A binder to this site on a carrier domain-containing protein from Actinomycetes had to cover an exposed helical patch of leucine, valine and phenylalanine while accommodating the acidic and basic side chains around it. Every statement about binding here rests on computed structures and interface assessments, not on experiment.

Target sequence: MTPTQARRAEVNDAVKRIVALESRLSLAPHEIPDAEPLNGDLLKVNSLGFLGMLVRLEDELDVTLPDDLFTGRTFHTVADLTGVVLLAVGEQS

Starting nanobody (VHH): QVQLQESGGGLVQAGGSLRLSCAASGSIDSDTLMGWYRQAPGKQREFVAISVGGRKRLAGSVKGRFTISRDNAKNTVYLQMNSLEPEDTAVYYCNVDIGSRDYWGQGTQVTVSA

Backbone model:
């Protein structure tokens, strides 16, 4: 696995682990589909939990996420969130 | 079971300062998520400040006026509120995530008069 692939895998794993934790699920990251809705039948990430999750992601990945994520912007799926986090990680290399 | 006790609220004139404290009955460390939220009458509860590890985030409306800090030896998180405005009037709630569980305080009233 290349260093860039390792970083992307780290980001994907962190996002899935933290959304599972927020939803009180005992699922491994690989058990959560990328297309899974953040607030649907499986994952239950509400607006209050979402902000805490973002700060945990910033801390764990040592990145600064865009401010507009903290002003009520919504995401639909795990993949949408992962994409934004990956952009932030790539820009802040 | 973990209990949270907020203190430091009260009545203050606009431009004034208050420091809120939230003491937890359990041990906290840098990995413990700690936050402050507030709810004004007729409004939804809103984010004020969150701290975990080396990261801190404040809501845009309080950025530059409020500061969040923690003293892990005292199991306490603080919210320093400066340059208070009447719009800051609300019940302020402490939130702490210890051992993957969320805990909420009963709230402390902050009232800012013109």
């Amino acid at each position: 696995m290349t260093p860039t692939q390792a970083r992307r895998a780290e980001v994907n794993d962190a996002v899935k682990r933290i959304v599972a934790l927020e939803s009180r699920l005992s699922l491994a990251p690989h058990e959560i589909p990328d297309a899974e809705p953040l607030n649907g039948d499986l994952l239950k990430v509400n607006s209050l939990g979402f902000l805490g999750m973002l700060v945990r992601l910033e801390d764990e990945l040592d990145v600064t996420l865009p401010d507009d994520l903290f002003t009520g912007r919504t995401f639909h799926t795990v993949a949408d969130l992962t994409g934004v986090v990956l952009l932030a990680v790539g820009e802040q290399s | 079971q973990v209990q949270l006790q907020e203190s430091g609220g009260g009545l203050v004139q606009a431009g004034g300062s208050l420091r809120l404290s939230c003491a937890a009955s359990g041990s906290i460390d840098s990995d413990t998520l700690m936050g402050w939220y507030r709810q004004a009458p007729g409004k939804q509860r809103e984010f004020v400040a969150i701290s975990v590890g080396g990261r801190k985030r404040l809501a845009g409306s309080v950025k530059g006026r409020f500061t969040i800090s923690r003293d892990n030896a005292k199991n306490t998180v603080y919210l320093q509120m400066n340059s208070l405005e009447p719009e800051d009037t609300a019940v302020y709630y402490c939130n702490v995530d210890i051992g993957s569980r969320d805990y909420w305080g009963q709230g402390t009233q902050v009232t800012v008069s013109a």

Numbering is sequential along each chain, not by antibody convention. All mutations were in the binder, and each round was built on and compared with the parent sequence, the best design up to that point.

## Round 1

I50V shortened a CDR2 residue resting on target L51 and V55, and D97S removed a CDR3 salt bridge to target R56. Incorporating both was predicted to reduce affinity sharply. No reliable complex emerged, possibly because packing and charge pairing were weakened together.

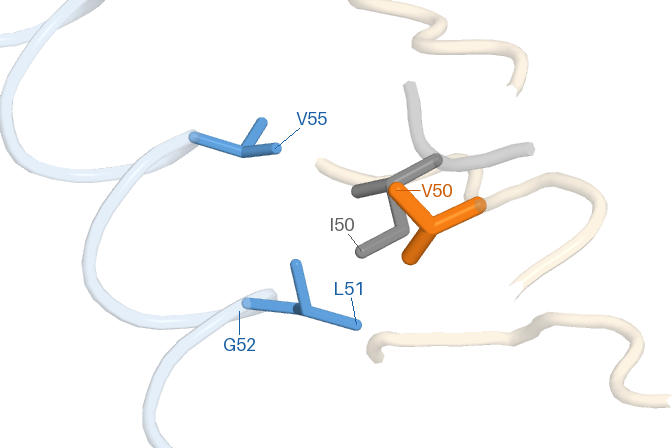
I50V beside target L51, G52 and V55, with the old side chain gray, the new one orange and target residues blue. These views use one predicted model apiece and draw its polar contacts as dashes; the text follows the consensus of the predictions, so the two can differ.

## Round 2

D97S was paired with R57K in CDR2, where arginine bridged target E58 and D67, hydrogen-bonded to the L65 backbone and touched V55 and F70. The variant behaved computationally as a severely compromised binder, with no dependable pose. Lysine keeps the charge but probably could not serve as many partners.

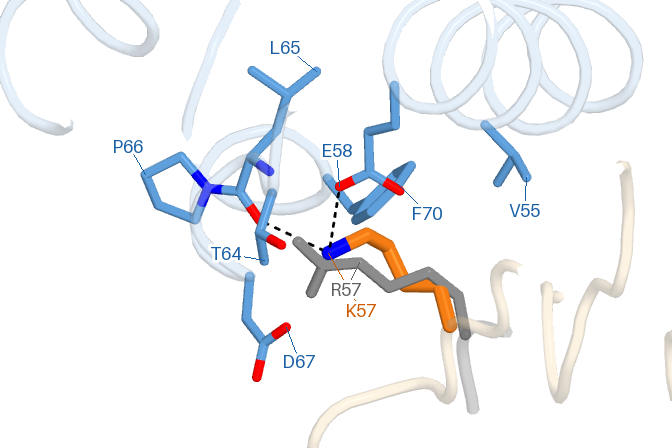
R57K near target E58, L65, D67 and F70.

## Round 3

I50T placed a hydroxyl against target L51 and V55, while G54A altered a glycine whose backbone bonded to target D59. So edited, the binder was expected to bind less strongly. T50 kept only V55 and A54 lost the hydrogen bond, losses that new contacts from binder V52 and R57 apparently did not offset.

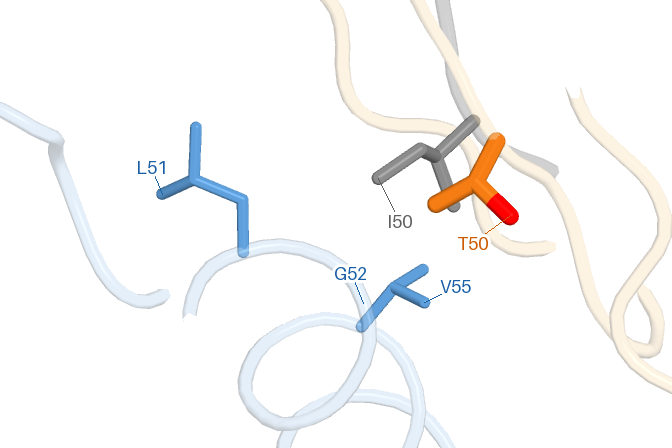
I50T near target L51, G52 and V55.

## Round 4

L33I changed a CDR1 residue lying on target G52 and R56, and R101E reversed a CDR3 charge that grazed target R24. The predicted effect on binding was a large reduction. The binder could not be placed reliably, and the original contacts did not explain why.

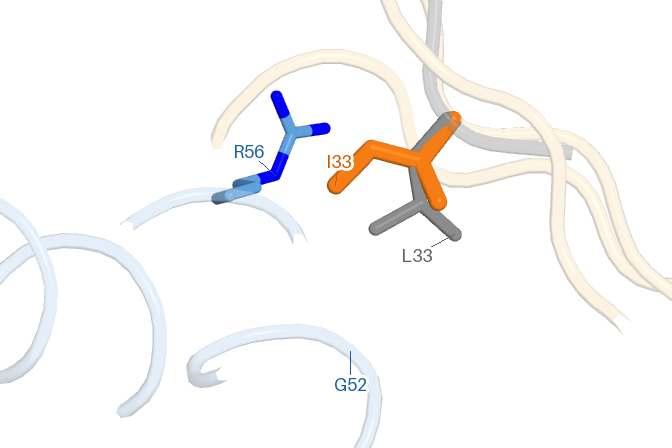
L33I, overlaid on the earlier pose, near target G52 and R56.

## Round 5

G53N added a side chain at the fringe of target D59, and D97Y replaced the acid paired with target R56. Incorporating them was predicted to lower affinity greatly. No convincing pose remained, perhaps reflecting the lost salt bridge or added bulk.

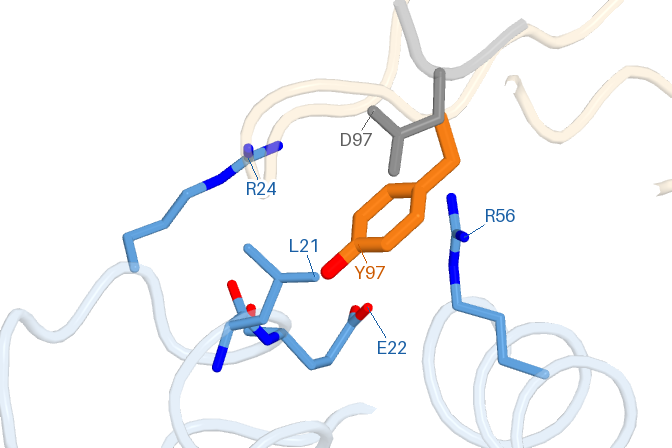
D97Y, overlaid on the earlier pose, near target E22, R24 and R56.

## Round 6

I50M changed the contact with target L51 and V55. R55P removed an arginine that bridged target D62, lay along E58 and D59, and hydrogen-bonded to T64 and nearby backbone. The variant was modelled as a much poorer binder, without a settled pose. Proline may have distorted CDR2, although methionine could also have contributed.

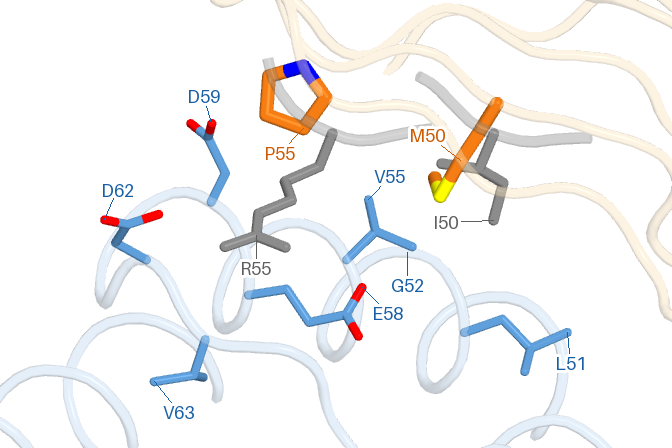
R55P and I50M, overlaid on the earlier pose, near target L51, V55, D59 and D62.

## Round 7

R55K and R57F replaced both CDR2 arginines facing target E58, D62 and D67. With these mutations, the binder was expected to bind far less strongly. Its placement became uncertain, plausibly because phenylalanine could not pair with the acids that R57 had engaged.

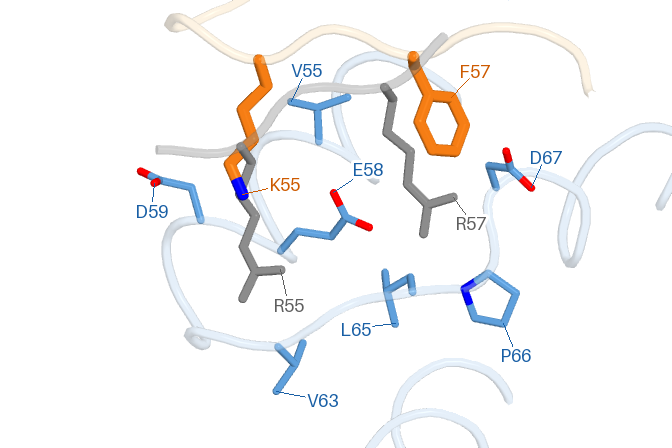
R55K and R57F near target E58, D59 and D67.

## Round 8

L33V shortened the residue on target G52 and R56, while R55L exchanged the polar network around target D62 for a hydrocarbon side chain. The computed effect on binding was an improvement, and the variant became the parent sequence.

The pose shifted. V33 met target L48 and G52, and L55 lay against V55, R56 and D59. Binder D29 and D31 formed salt bridges to target R24 and R56, respectively, and F47 reached target F70. D97 now faced target N46 and L48, while G54 lost its bond to D59. The gain probably reflected this overall reseating and could not be assigned to either mutation.

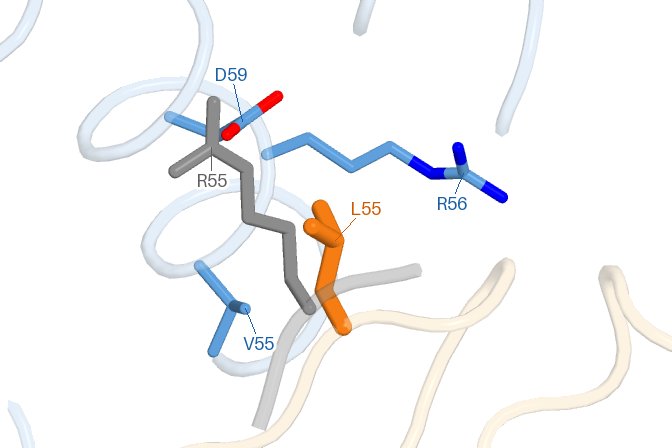
R55L near target V55, R56 and D59, with the old binder overlaid on the new pose.

## Round 9

R57V removed the bridges to target E58 and D67, and S100R enlarged a CDR3 residue bonded to target K44 and N46. Incorporating both was predicted to reduce affinity. V57 retained only packing on V55 and F70. R100 added backbone hydrogen bonds at target E22, S23 and L43, apparently too little compensation.

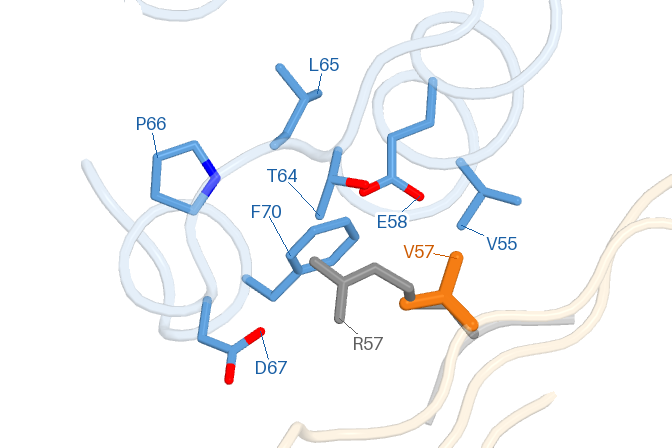
R57V near target V55, E58, D67 and F70.

## Round 10

D97E lengthened an acid touching target N46, L48 and G49, and D102N neutralized one resting on N46. The variant behaved in the model as roughly equivalent to the parent sequence, which was retained. E97 kept N46 and L48 but remained near the like-charged target E22, while N102 bonded to S47. Similar chemistry seemed to preserve a similar fit.

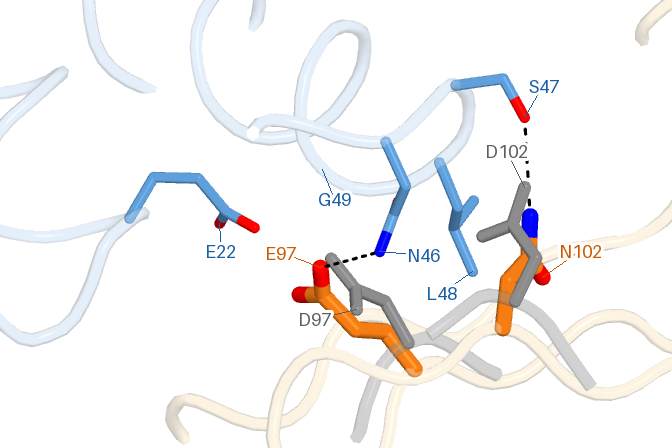
D97E and D102N near target E22, N46, S47 and L48.

## Round 11

D31N neutralized a partner of target R56, and N95F enlarged a residue on target L48. So edited, the binder was expected to bind about as strongly, and neither mutation was kept. N31 still hydrogen-bonded to R56 and F95 still touched L48. New contacts from binder Y37 and W104 may have balanced the weaker charge pairing.

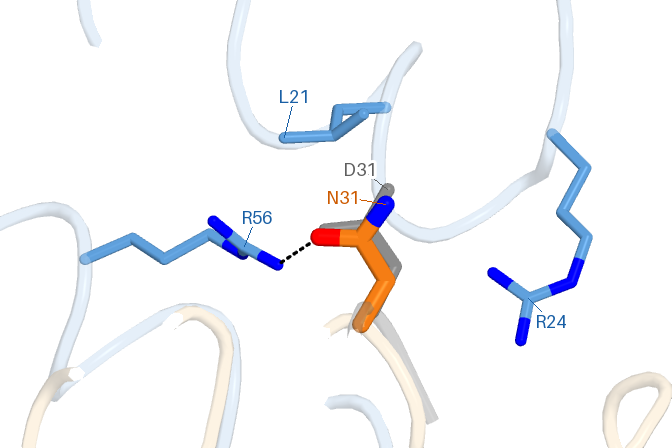
D31N near target L21, R24 and R56.

## Round 12

S100H changed the serine bonded to target K44 and N46, and R101E reversed a charge at the edge of N46. The predicted effect was about neutral, leaving the parent sequence unchanged. H100 preserved the bonds and added packing on S23, while E101 stayed peripheral, which probably limited its influence.

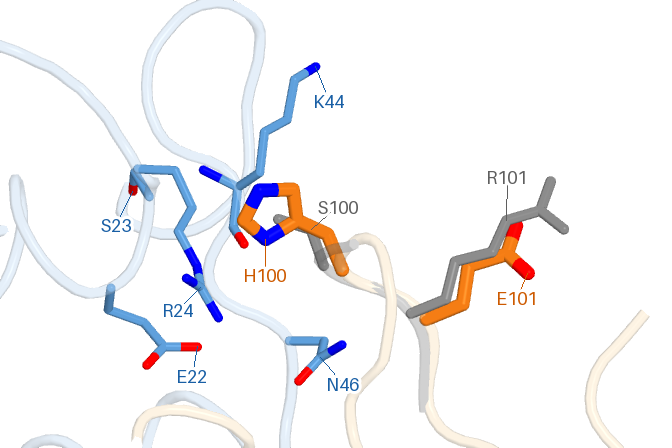
S100H and R101E near target S23, K44 and N46.

## Round 13

G53F put a ring where glycine had skirted target R56, and D97T removed the acid bonded to target N46 and G49. Incorporating them was predicted to cut affinity steeply. No trustworthy pose was found; crowding in CDR2 and lost CDR3 hydrogen bonds were both possible causes.

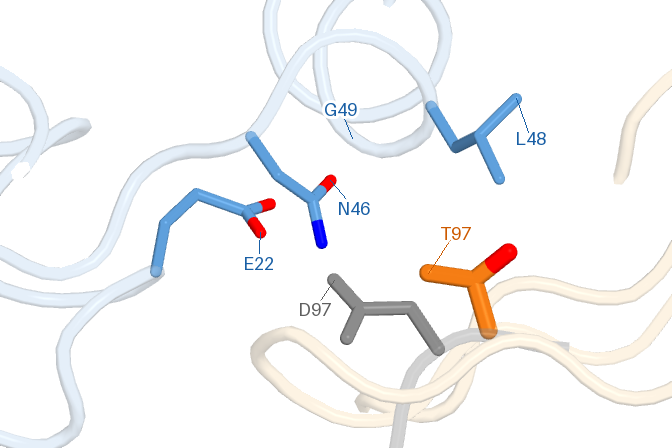
D97T near target E22, N46, L48 and G49.

## Round 14

I50F enlarged the residue on target L48 and L51, and D102V made a contact with target N46 nonpolar. The variant was modelled as a badly compromised binder with no well-defined pose. The ring may have been too large for the middle of the interface.

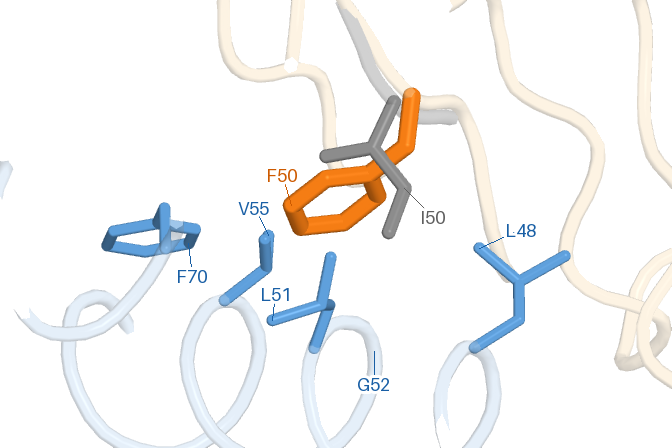
I50F, overlaid on the earlier pose, near target L48, L51 and V55.

## Round 15

R57M removed the charge facing target E58 and D67, and D102S shortened the residue on target N46. With both, the binder was expected to bind much less strongly. M57 touched only V55, S102 scarcely reached N46, and binder F47 left target F70. Methionine's length evidently could not replace arginine's polar interactions.

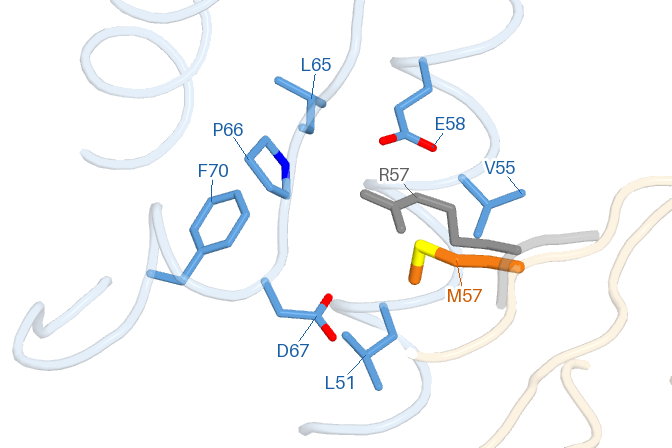
R57M near target V55, E58, D67 and F70.

## Round 16

I50V trimmed the residue on target L48 and L51, while G53D introduced an acid where glycine barely met target R56. The computed effect was an improvement, and both mutations entered the parent sequence. V50 kept L51, D53 formed a salt bridge with R56, and binder V52 also settled against R56. The added charge pair was a plausible cause, though it was not tested alone. Valine, also present in round 1, was evidently acceptable in this context.

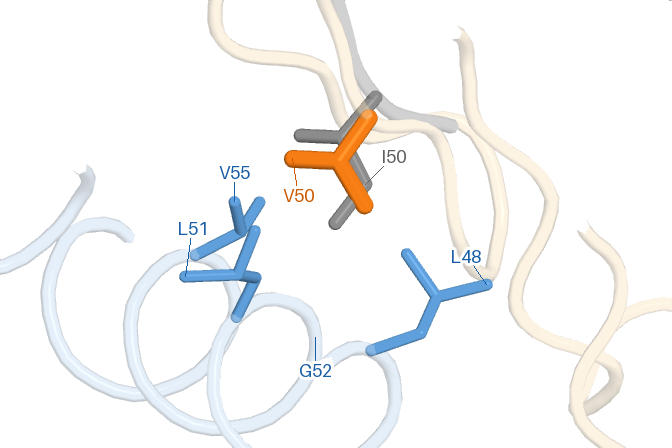
I50V near target L48, L51, G52 and V55.

## Round 17

S100H replaced the serine bonded to the target K44 backbone, and D102E lengthened an acid now scarcely reaching target N46. Incorporating both was predicted to boost affinity, and they were carried forward. H100 packed against and hydrogen-bonded to S23 and K44, while E102 lay on N46 and L48 and bonded to the L48 backbone. S100H had accompanied a neutral result in round 12, so the gain may have depended on glutamate's reach or the changed background.

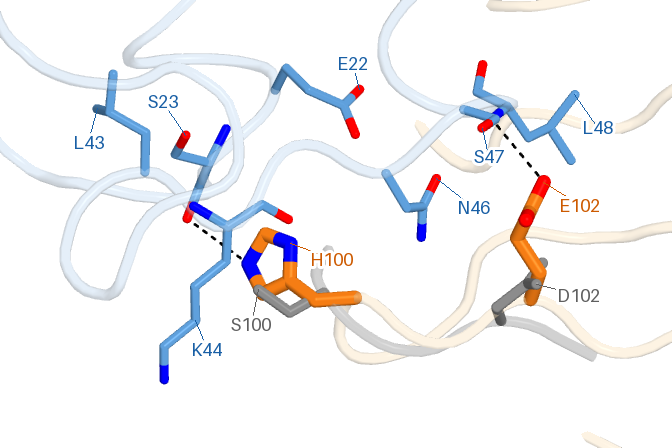
S100H and D102E near target S23, K44, N46 and L48.

## Round 18

V52D charged a residue packed on target G52, V55 and R56, and D53Y removed a salt bridge to R56. The variant behaved computationally as a far weaker binder. Y53 merely rested on R56. D52 took over the bridge but lost V55 and approached target E22, suggesting charge repulsion and an unfavorable burial of the acid.

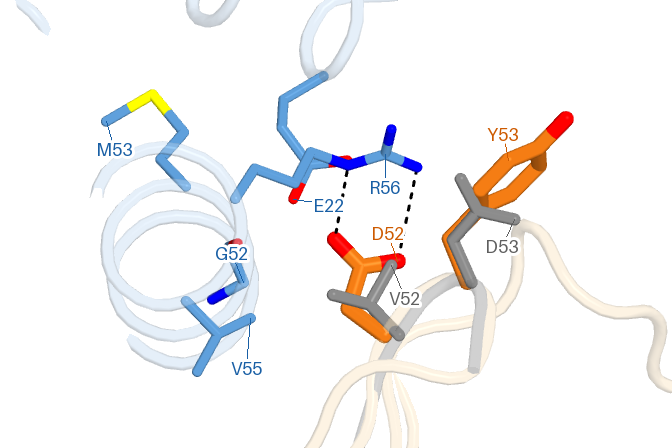
V52D and D53Y near target E22, G52, V55 and R56.

## Round 19

G35I and V50Y enlarged residues that grazed target L48 and rested on target L51, respectively. So edited, the binder was expected to bind far less strongly. Both new side chains gained packing, but binder D29 and D31 lost their salt bridges, as if central bulk had displaced CDR1.

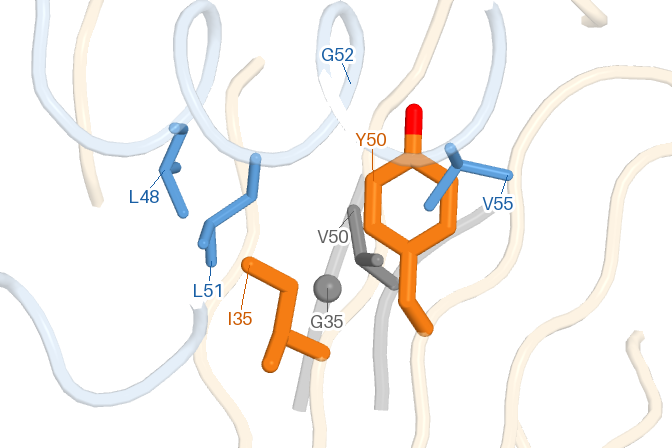
V50Y and G35I near target L48, L51, G52 and V55.

## Design and site preferences

The best design came from round 17 and carried L33V, I50V, G53D, R55L, S100H and D102E. Its modelled interface was confident, and its predicted binding far exceeded that of the starting nanobody.

Final sequence: QVQLQESGGGLVQAGGSLRLSCAASGSIDSDTVMGWYRQAPGKQREFVAVSVDGLKRLAGSVKGRFTISRDNAKNTVYLQMNSLEPEDTAVYYCNVDIGHREYWGQGTQVTVSA

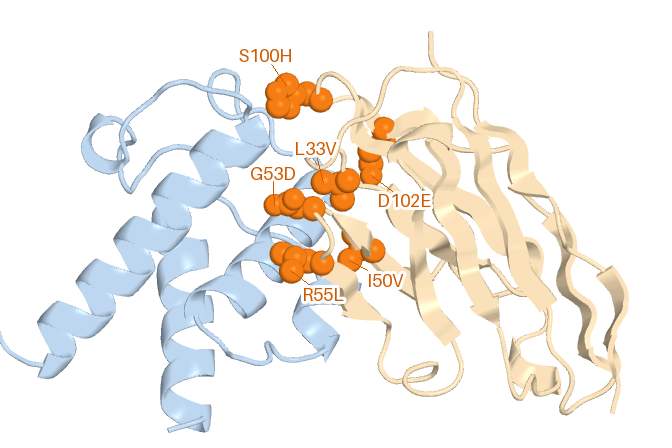
The final complex, with the target pale blue, the binder pale orange and side chains differing from the start as orange spheres.

Because mutations were always paired, preferences at single positions remained inferences. The predictions favored modest aliphatic side chains at binder 33, 50, 52 and 55 over target L48, L51, G52 and V55, with framework F47 covering L51 and F70. Around this core they favored complementary charges: binder D31 and D53 for target R56, D29 for R24, and R57 for E58 and D67. In CDR3, they favored an acid at 97 and hydrogen-bonding side chains at 100 and 102, able to reach the target stretch from K44 to L48.

The predictions disfavored variants that put aromatic bulk at 50, buried an acid at 52, replaced R57 or removed the acid at 97. Extra packing did not appear worthwhile when it cost the surrounding salt bridges.